The target is a putative 5-formyltetrahydrofolate cyclo-ligase from Actinomycetaceae. Its binding site brings together the start of the chain, a helix bearing a tryptophan, an acidic stretch and nearby loops.

Target sequence: MVRSFDEAWARLGGPRLPALFLPLPTEPDLTWVVEAVPECLLPVVTIAGVPIEDPEWGLHRAGEALAAPSQWRPTDGSNPRRLAGPEGIARADVVVVPALAVDESGTRLGQGGGWYDRTLPHRRDGVPVLACVFDDEVREAGTLPREAHDVRVDGVITPSTFRLFDPV

The starting binder is a nanobody of 117 residues: EVQLVESGGGLVQPGRSLTLSCAASGFTLEGLLAGWYRQAPGKQRELVAAIEDTVAIYADSVKGRFTISRDNAKNSIYLQMNSLRPEDTALYYCAAKDQNKRTGPYWGQGTQVTVSS

Co-folded model of the target and the binder:
């Protein structure tokens, strides 16, 4: 992942505040990138251990602990740098999202629940959205189902490569 | 028999240098993401440095003092630690990740570095 992110950063002009995520065991492990970037936005999905419905973001700085009893969960909203509400993503200059699969037309297959689809519309215009998936999770264009409200991804980061898809 | 074996730890004075080595056996490091973590008593494990091909990343606390390198011929990675400080005292672990696997990284057993006068 580190090499693919270095390639992406070079192409995108050196983003300064990425929106990233803490991976599930079945997702590509970008934790090493989260630990090394000076700052990033991470999803907040609980407050004091209690699940919240709406997307929220928290600012994470390099050197801060990522560990929690549920290490595969996003950060908790007791973080003093919590950005309440889905609008916190407006600070990001690139957004990296998980997916089960992505096709080359920019359609992504999510886990359900529409968490990213509810926050992505609040990103600044022109901020790219990249799916972070394994190499075998990239499909041919038009092979994944797309709903009218789904936010398209602009490209993909995999363990082996970074690519921007053609504009639609 | 997949192993990562760290060596080169020890007791050193502040301001001195130390080189850690990590040798892989039972698998090839070339093409993998590999790096160093450390854990001080009562603290969480933290990233120190990682390398994938020729691209290296560092924790802010060690930038400019530590250098990670890879020698594919020796199937090894190294951590050059300069200007050591008491807060660098920790158990240092080597780790390697096959980015195409869905399991966690391979881990070494660690080598102790103690920085004290």
């Amino acid at each position: 992942m580190v090499r693919s992110f270095d390639e992406a950063w070079a192409r995108l002009g050196g983003p300064r505040l990425p929106a990233l995520f803490l991976p599930l065991p079945t997702e590509p492990d970008l934790t090493w990138v989260v630990e090394a970037v000076p700052e990033c936005l991470l999803p907040v999905v609980t407050i004091a251990g209690v699940p919240i419905e709406d997307p929220e973001w928290g600012l994470h700085r390099a050197g801060e602990a990522l560990a929690a009893p549920s290490q595969w969960r996003p950060t908790d909203g007791s973080n003093p740098r919590r950005l309440a509400g889905p609008e916190g993503i407006a600070r990001a200059d690139v957004v990296v999202v998980p997916a089960l699969a992505v096709d080359e037309s920019g359609t992504r297959l999510g886990q359900g629940g529409g968490w990213y689809d509810r926050t992505l519309p609040h990103r600044r215009d022109g901020v790219p959205v990249l799916a972070c998936v394994f190499d075998d999770e990239v499909r041919e264009a038009g092979t994944l189902p797309r709903e009218a409200h789904d936010v398209r991804v602009d490209g993909v980061i995999t363990p082996s490569t970074f690519r921007l898809f053609d504009p639609v | 028999e997949v192993q990562l074996v760290e060596s080169g730890g020890g007791l050193v004075q502040p301001g001195r240098s130390l080189t850690l080595s990590c040798a892989a056996s039972g698998f090839t490091l070339e093409g993998l993401l590999a790096g160093w973590y450390r854990q001080a008593p009562g603290k969480q494990r933290e990233l120190v440095a990682a390398i994938e091909d020729t691209v290296a990343i560092y924790a802010d606390s060690v930038k400019g003092r530590f250098t990670i390198s890879r020698d594919n011929a020796k199937n090894s990675i190294y951590l050059q630690m300069n200007s050591l400080r008491p807060e660098d005292t920790a158990l240092y672990y080597c780790a390697a990740k096959d980015q195409n696997k869905r399991t966690g990284p391979y881990w070494g057993q660690g080598t102790q570095v103690t920085v004290s006068s």

All structures and outcomes here are computed predictions, untested by experiment. Numbering runs sequentially along each chain rather than following an antibody scheme. Each design edits the running best, and residues belong to the binder unless marked as the target's.

Problem: True or false: with Leu33 to Val and Ala50 to Leu, the binder no longer binds as well as the starting design.

Solution: False; it is predicted to bind better, and both edits carry forward. In CDR1, Val33 keeps target Val2 but lets go of target Trp32. In CDR2, Leu50 reaches both, where alanine met only the tryptophan. Shifting hydrophobic bulk between the loops may suit this greasy patch, although Tyr37 and Ala95 also lose touch with the ring.

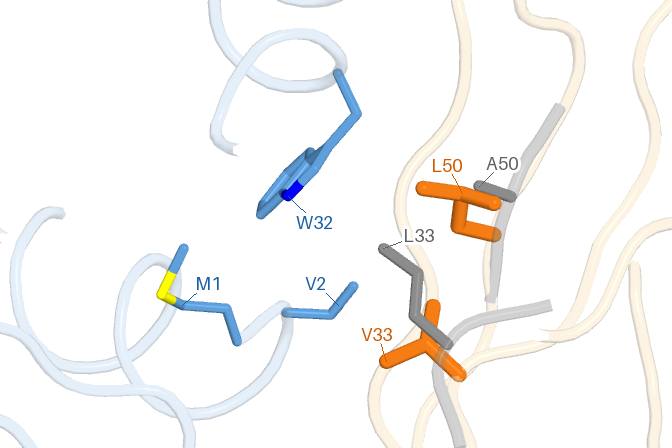
Leu33 to Val and Ala50 to Leu beside target Met1, Val2 and Trp32, with old side chains gray, new ones orange and target residues blue. Throughout, dashed lines are the polar contacts of just the one model drawn; the discussion ignores those that don't recur across predictions.

Problem: Is binding lost with Asn100 to Gln and Thr103 to Asp?

Solution: No, predicted binding improves, and both CDR3 edits stay. Asn100 only grazed target Asp135 and Pro159, while the longer glutamine hydrogen-bonds to the first and rests against the second. That may explain the gain, since position 103 makes no lasting contact either way, but neither edit is tested alone.

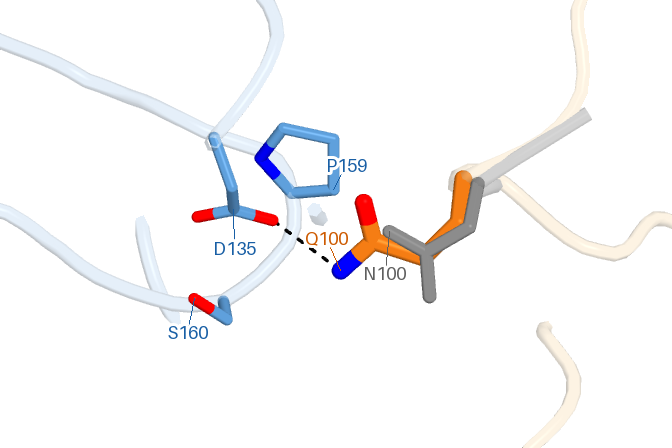
Asn100 to Gln near target Asp135 and Pro159.

Problem: What's the effect of Gly104 to Pro on binding?

Solution: Positive, by prediction, so the proline joins the running best. Contacts don't explain it, as neither residue steadily touches the target. Proline restricts the backbone and may stiffen CDR3 in a useful shape.

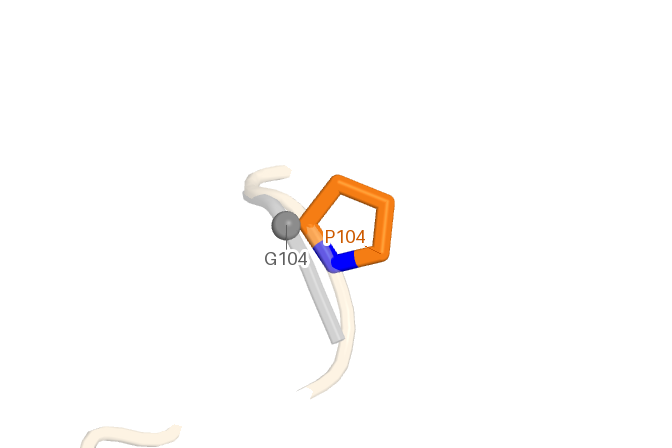
Gly104 to Pro, with no target residue close enough to draw.

Problem: Does Arg102 to Met push affinity up or down?

Solution: Down, steeply, in the prediction, and the edit is dropped. In CDR3, Arg102 lies against target Phe134 and forms a salt bridge with target Glu137. Methionine trades both for a contact with target Thr26, and Gln44 and Gln99 lose hydrogen bonds to the target backbone. This acidic stretch appears to want a positive charge.

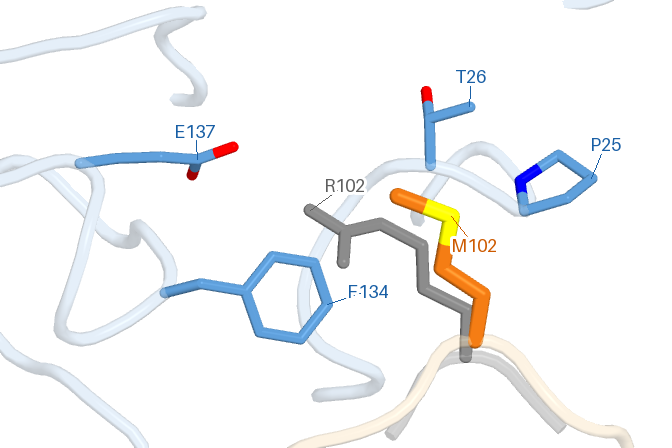
Arg102 to Met among target Thr26, Phe134 and Glu137.

Problem: Evaluate Lys97 to Glu with Gln100 to Ile: better binder, worse binder, or equivalent?

Solution: A far worse predicted binder, so neither edit stays. It has no reliable pose, leaving only the old contacts as clues. Glutamate may be repelled by target Asp29, which Lys97 brushed from CDR3, and isoleucine cannot reproduce glutamine's hydrogen bond to target Asp135.

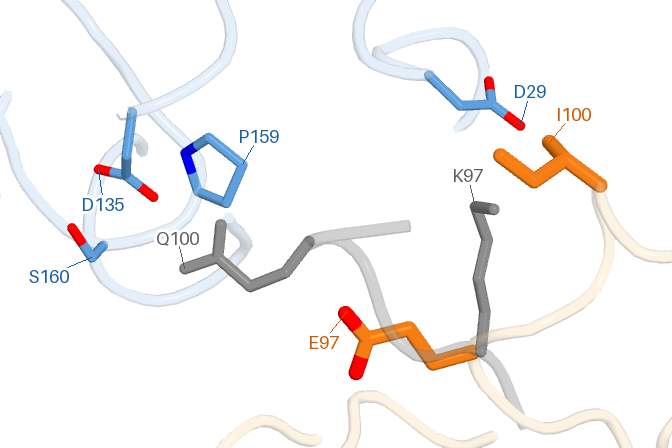
Lys97 to Glu and Gln100 to Ile, laid onto the earlier pose near target Asp29, Asp135 and Pro159.

Problem: What's the likely effect of Leu50 to Tyr?

Solution: Likely a large loss in modelled binding, so leucine remains. Tyrosine keeps target Trp32, but both it and Ile57 lose target Val2. The ring is perhaps too bulky to nestle between the two, and a new hydrogen bond from Tyr37 to target Glu35 does not compensate.

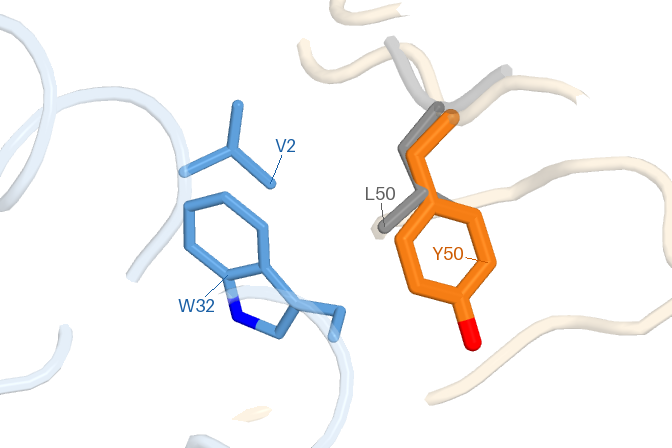
Leu50 to Tyr beside target Val2 and Trp32.

Problem: True or false: with Glu52 to Arg and Gln99 to Val, the binder no longer binds as well as the running best.

Solution: True; it is predicted to bind much less well and is set aside. Glu52 in CDR2 hydrogen-bonded to the backbone of target Met1, Val2 and Arg3 and paired with that arginine's charge, while Gln99 in CDR3 bonded to the backbone of target Met1. The variant cannot be placed confidently, but reversing a charge and removing an amide plausibly undo this grip.

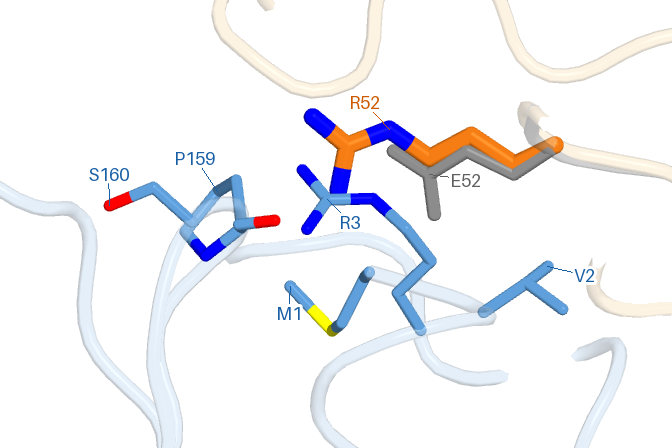
Glu52 to Arg, laid onto the earlier pose near target Met1, Val2 and Arg3.

Problem: Is binding lost with Leu50 to Trp and Gln100 to Arg?

Solution: Yes, computed binding declines sharply, and the running best stands. Like tyrosine, Trp50 touches target Trp32 but misses target Val2. Arg100 gives up the hydrogen bond to target Asp135 and only skims target Phe134 and Pro159. Either edit could be responsible.

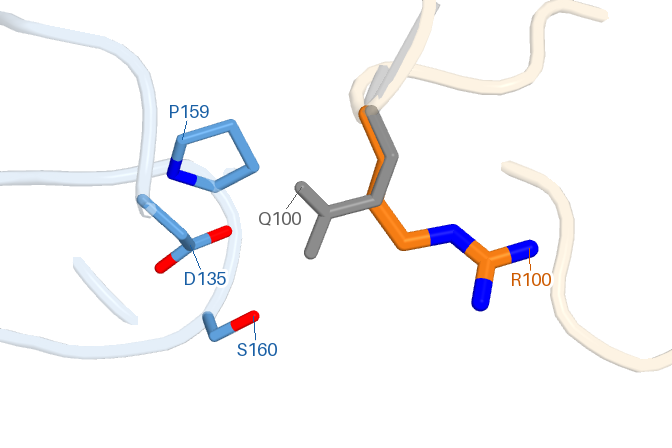
Gln100 to Arg near target Asp135 and Pro159.

Problem: What's the effect of Val55 to Arg with Lys97 to Arg?

Solution: Negative, strongly so in the prediction, and both are discarded. No dependable pose emerges. Val55 in CDR2 sat against target Arg3 and Asp6, so an arginine there may crowd or repel the target's own, though the larger side chain at 97 could also matter.

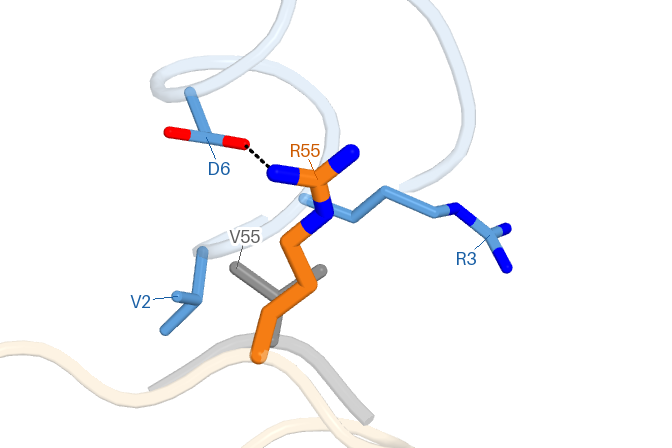
Val55 to Arg beside target Arg3 and Asp6.

Problem: Would you say Asp53 to Ile and Arg102 to Phe push affinity up or down?

Solution: Far down, as modelled, so neither is kept. Asp53 in CDR2 formed a salt bridge with target Arg3, as Arg102 did with target Glu137. The new pose is uncertain, but hydrophobic side chains can supply neither pairing, a likely cause of the loss.

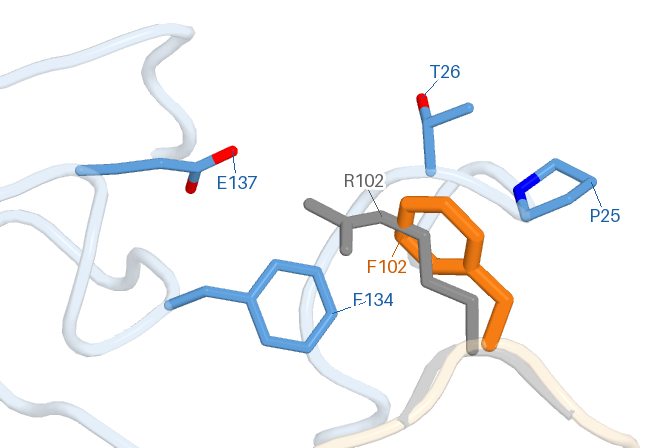
Arg102 to Phe near target Phe134 and Glu137.

Problem: Evaluate Lys97 to Ala with Lys101 to Glu: better, worse, or equivalent?

Solution: A much worse binder by prediction, and it is dropped. These CDR3 lysines only brushed target Asp29 and Phe134, respectively, and the variant has no trustworthy pose, so contacts explain little. Making the loop more negative beside an acidic surface may be the trouble.

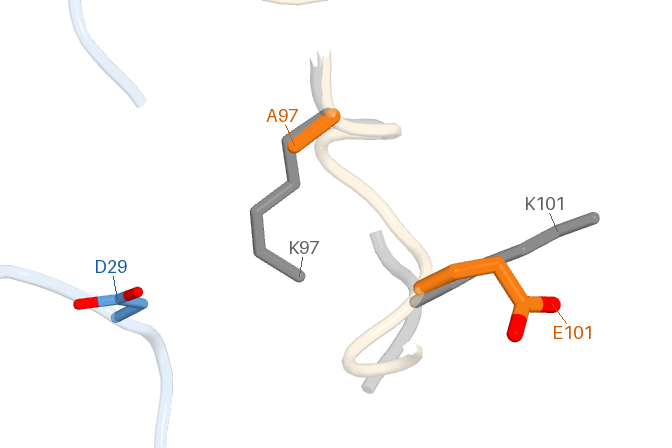
Lys97 to Ala and Lys101 to Glu, laid onto the earlier pose near target Asp29.

Problem: What's the likely effect of Glu52 to Asp with Asp53 to Ile?

Solution: Likely a large loss in predicted binding, leaving the running best unchanged. The shorter Asp52 keeps its salt bridge and backbone hydrogen bond with target Arg3 but no longer bonds to target Met1 or Val2. Ile53 still touches target Arg3, without a salt bridge. Both reach and charge may count here.

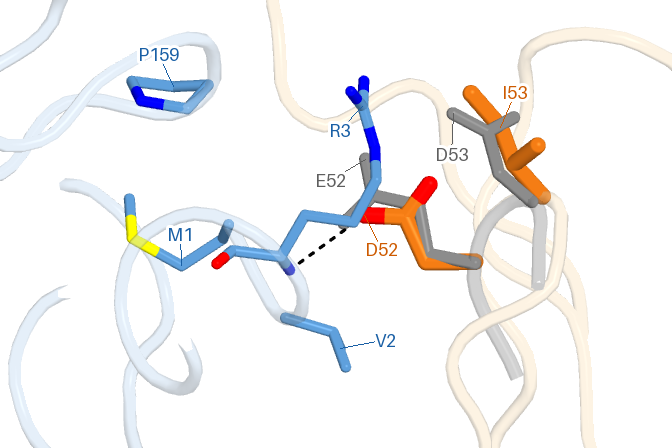
Glu52 to Asp and Asp53 to Ile beside target Met1, Val2 and Arg3.

Problem: True or false: with Leu50 to Tyr and Val55 to Tyr, the binder falls short of the running best.

Solution: True; modelled binding is far weaker, and neither edit stays. Both tyrosines keep their predecessors' partners and add hydrogen bonds, Tyr50 to the backbone of target Val2 and Tyr55 to target Asp6. Yet Val33 shifts from target Val2 to Trp32, and framework residues Gln44 and Leu47 lose contacts. The bulky rings may nudge the binder out of position.

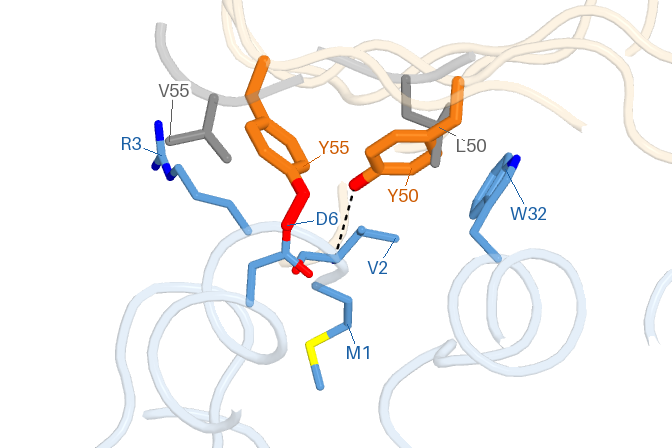
Leu50 to Tyr and Val55 to Tyr among target Val2, Arg3, Asp6 and Trp32.

Problem: Is binding lost with Ile57 to Val and Gln100 to Arg?

Solution: No, a gain is predicted, and this becomes the running best. In CDR2, Val57 keeps target Trp32 and releases target Val2. Arg100 rests on target Pro159 without glutamine's bond to target Asp135, while the Leu47 backbone gains a hydrogen bond to target Glu35. Valine may let the binder settle, or arginine may suit the acidic surroundings. This also hints that Trp50 was the liability when paired with Arg100.

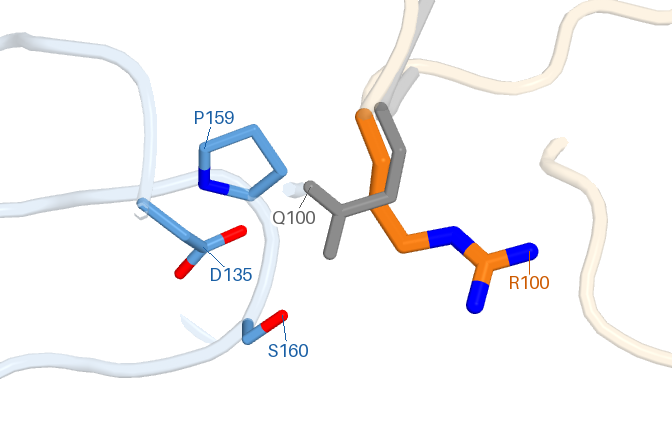
Gln100 to Arg beside target Asp135, Pro159 and Ser160.

Problem: What's the effect of Leu50 to Ala with Val57 to Ile?

Solution: Negative, by a wide predicted margin, so both reversions are dropped. Ala50 reaches only target Trp32, though Ile57 picks up target Val2 and Ala36 in place of that ring. Leu47 and Gln99 lose hydrogen bonds, and Arg102 its salt bridge to target Asp136, suggesting that packing here positions distant contacts too.

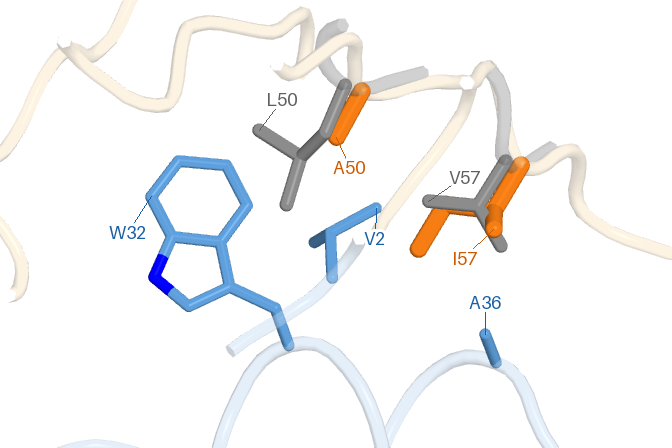
Leu50 to Ala and Val57 to Ile near target Val2, Trp32 and Ala36.

Problem: Do Val33 to Tyr and Leu50 to Met move affinity up or down?

Solution: Down, with a large computed loss, and neither is kept. Tyr33 retains target Val2 and adds packing and a hydrogen bond to target Trp32. Met50, however, loses that ring and hardly reaches the valine, while Leu47 parts from target Glu35 and Ala36. The tyrosine may take up room that position 50 needs.

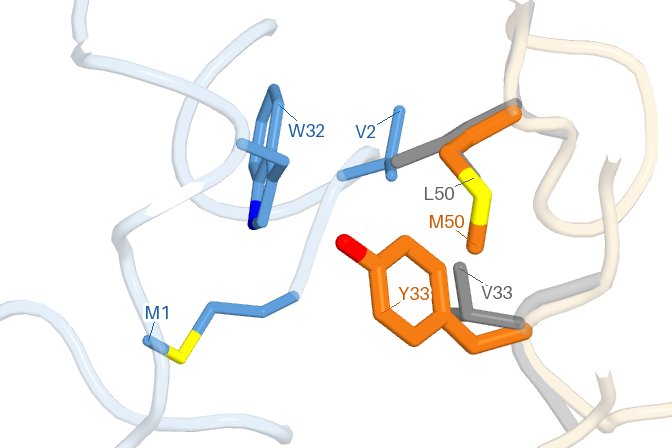
Val33 to Tyr and Leu50 to Met beside target Val2 and Trp32.

Problem: Evaluate Val55 to Arg with Gln99 to Ile: better, worse, or equivalent?

Solution: Far worse in predicted binding, so the running best holds. With no credible pose, the reasons are tentative. Arginine again replaces a compact residue beside target Arg3, and isoleucine lacks an amide to bond with the backbone of target Met1.

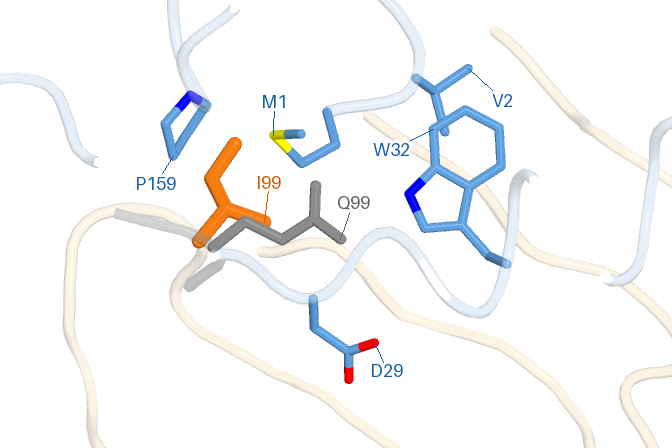
Gln99 to Ile near target Met1, Val2 and Pro159.

Problem: What's the likely effect of Leu50 to Ala with Arg100 to Asn?

Solution: Likely a heavy loss in computed binding, and both are discarded. Ala50 again misses target Val2, and Asn100 only grazes target Pro159, where arginine packed. Val57 loses target Trp32, and Gln44 and Leu47 lose hydrogen bonds. The shorter side chains probably underfill the interface.

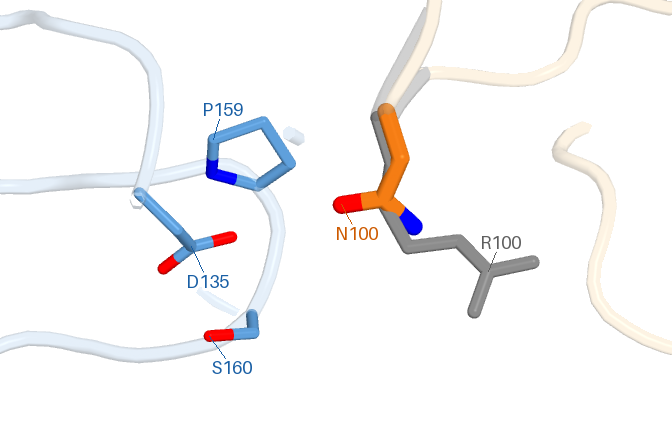
Arg100 to Asn near target Asp135 and Pro159.

The best design overall is predicted to bind far better than the start, with a confidently modelled interface. Its net edits are Leu33 to Val, Ala50 to Leu, Ile57 to Val, Asn100 to Arg, Thr103 to Asp and Gly104 to Pro.

Final sequence: EVQLVESGGGLVQPGRSLTLSCAASGFTLEGLVAGWYRQAPGKQRELVALIEDTVAVYADSVKGRFTISRDNAKNSIYLQMNSLRPEDTALYYCAAKDQRKRDPPYWGQGTQVTVSS

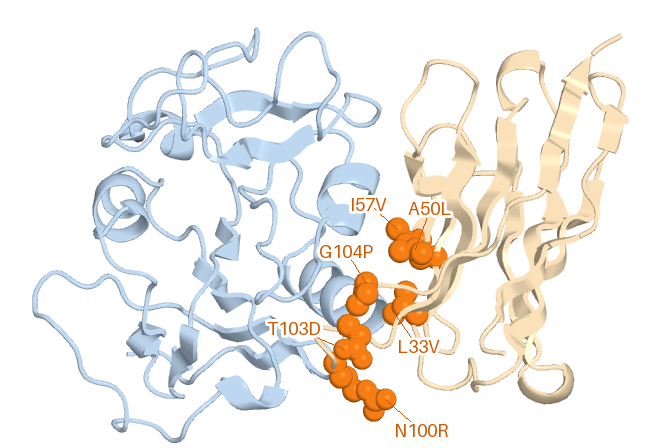
The final complex, with the target pale blue, the binder pale orange and side chains that differ from the start as orange spheres.

Over target Val2 and Trp32, the predictions favor moderately sized aliphatic side chains: Leu50 touching both, flanked by Val33 and Val57. At the start of the target chain, they favor Glu52 and Gln99 for backbone hydrogen bonds, Asp53 for a salt bridge to target Arg3, and a compact Val55.

In CDR3, they favor Arg102 facing target Asp136 and Glu137, a long polar residue at 100 against target Pro159, and proline at 104. Framework residues Gln44 and Leu47 complete the interface at target Ala67 and Glu35.

The predictions argue against aromatics or alanine at 50, bulky residues at 33 or 55, and stripping charge from 52, 53, 102 or the CDR3 lysines, although much of that evidence comes from paired edits.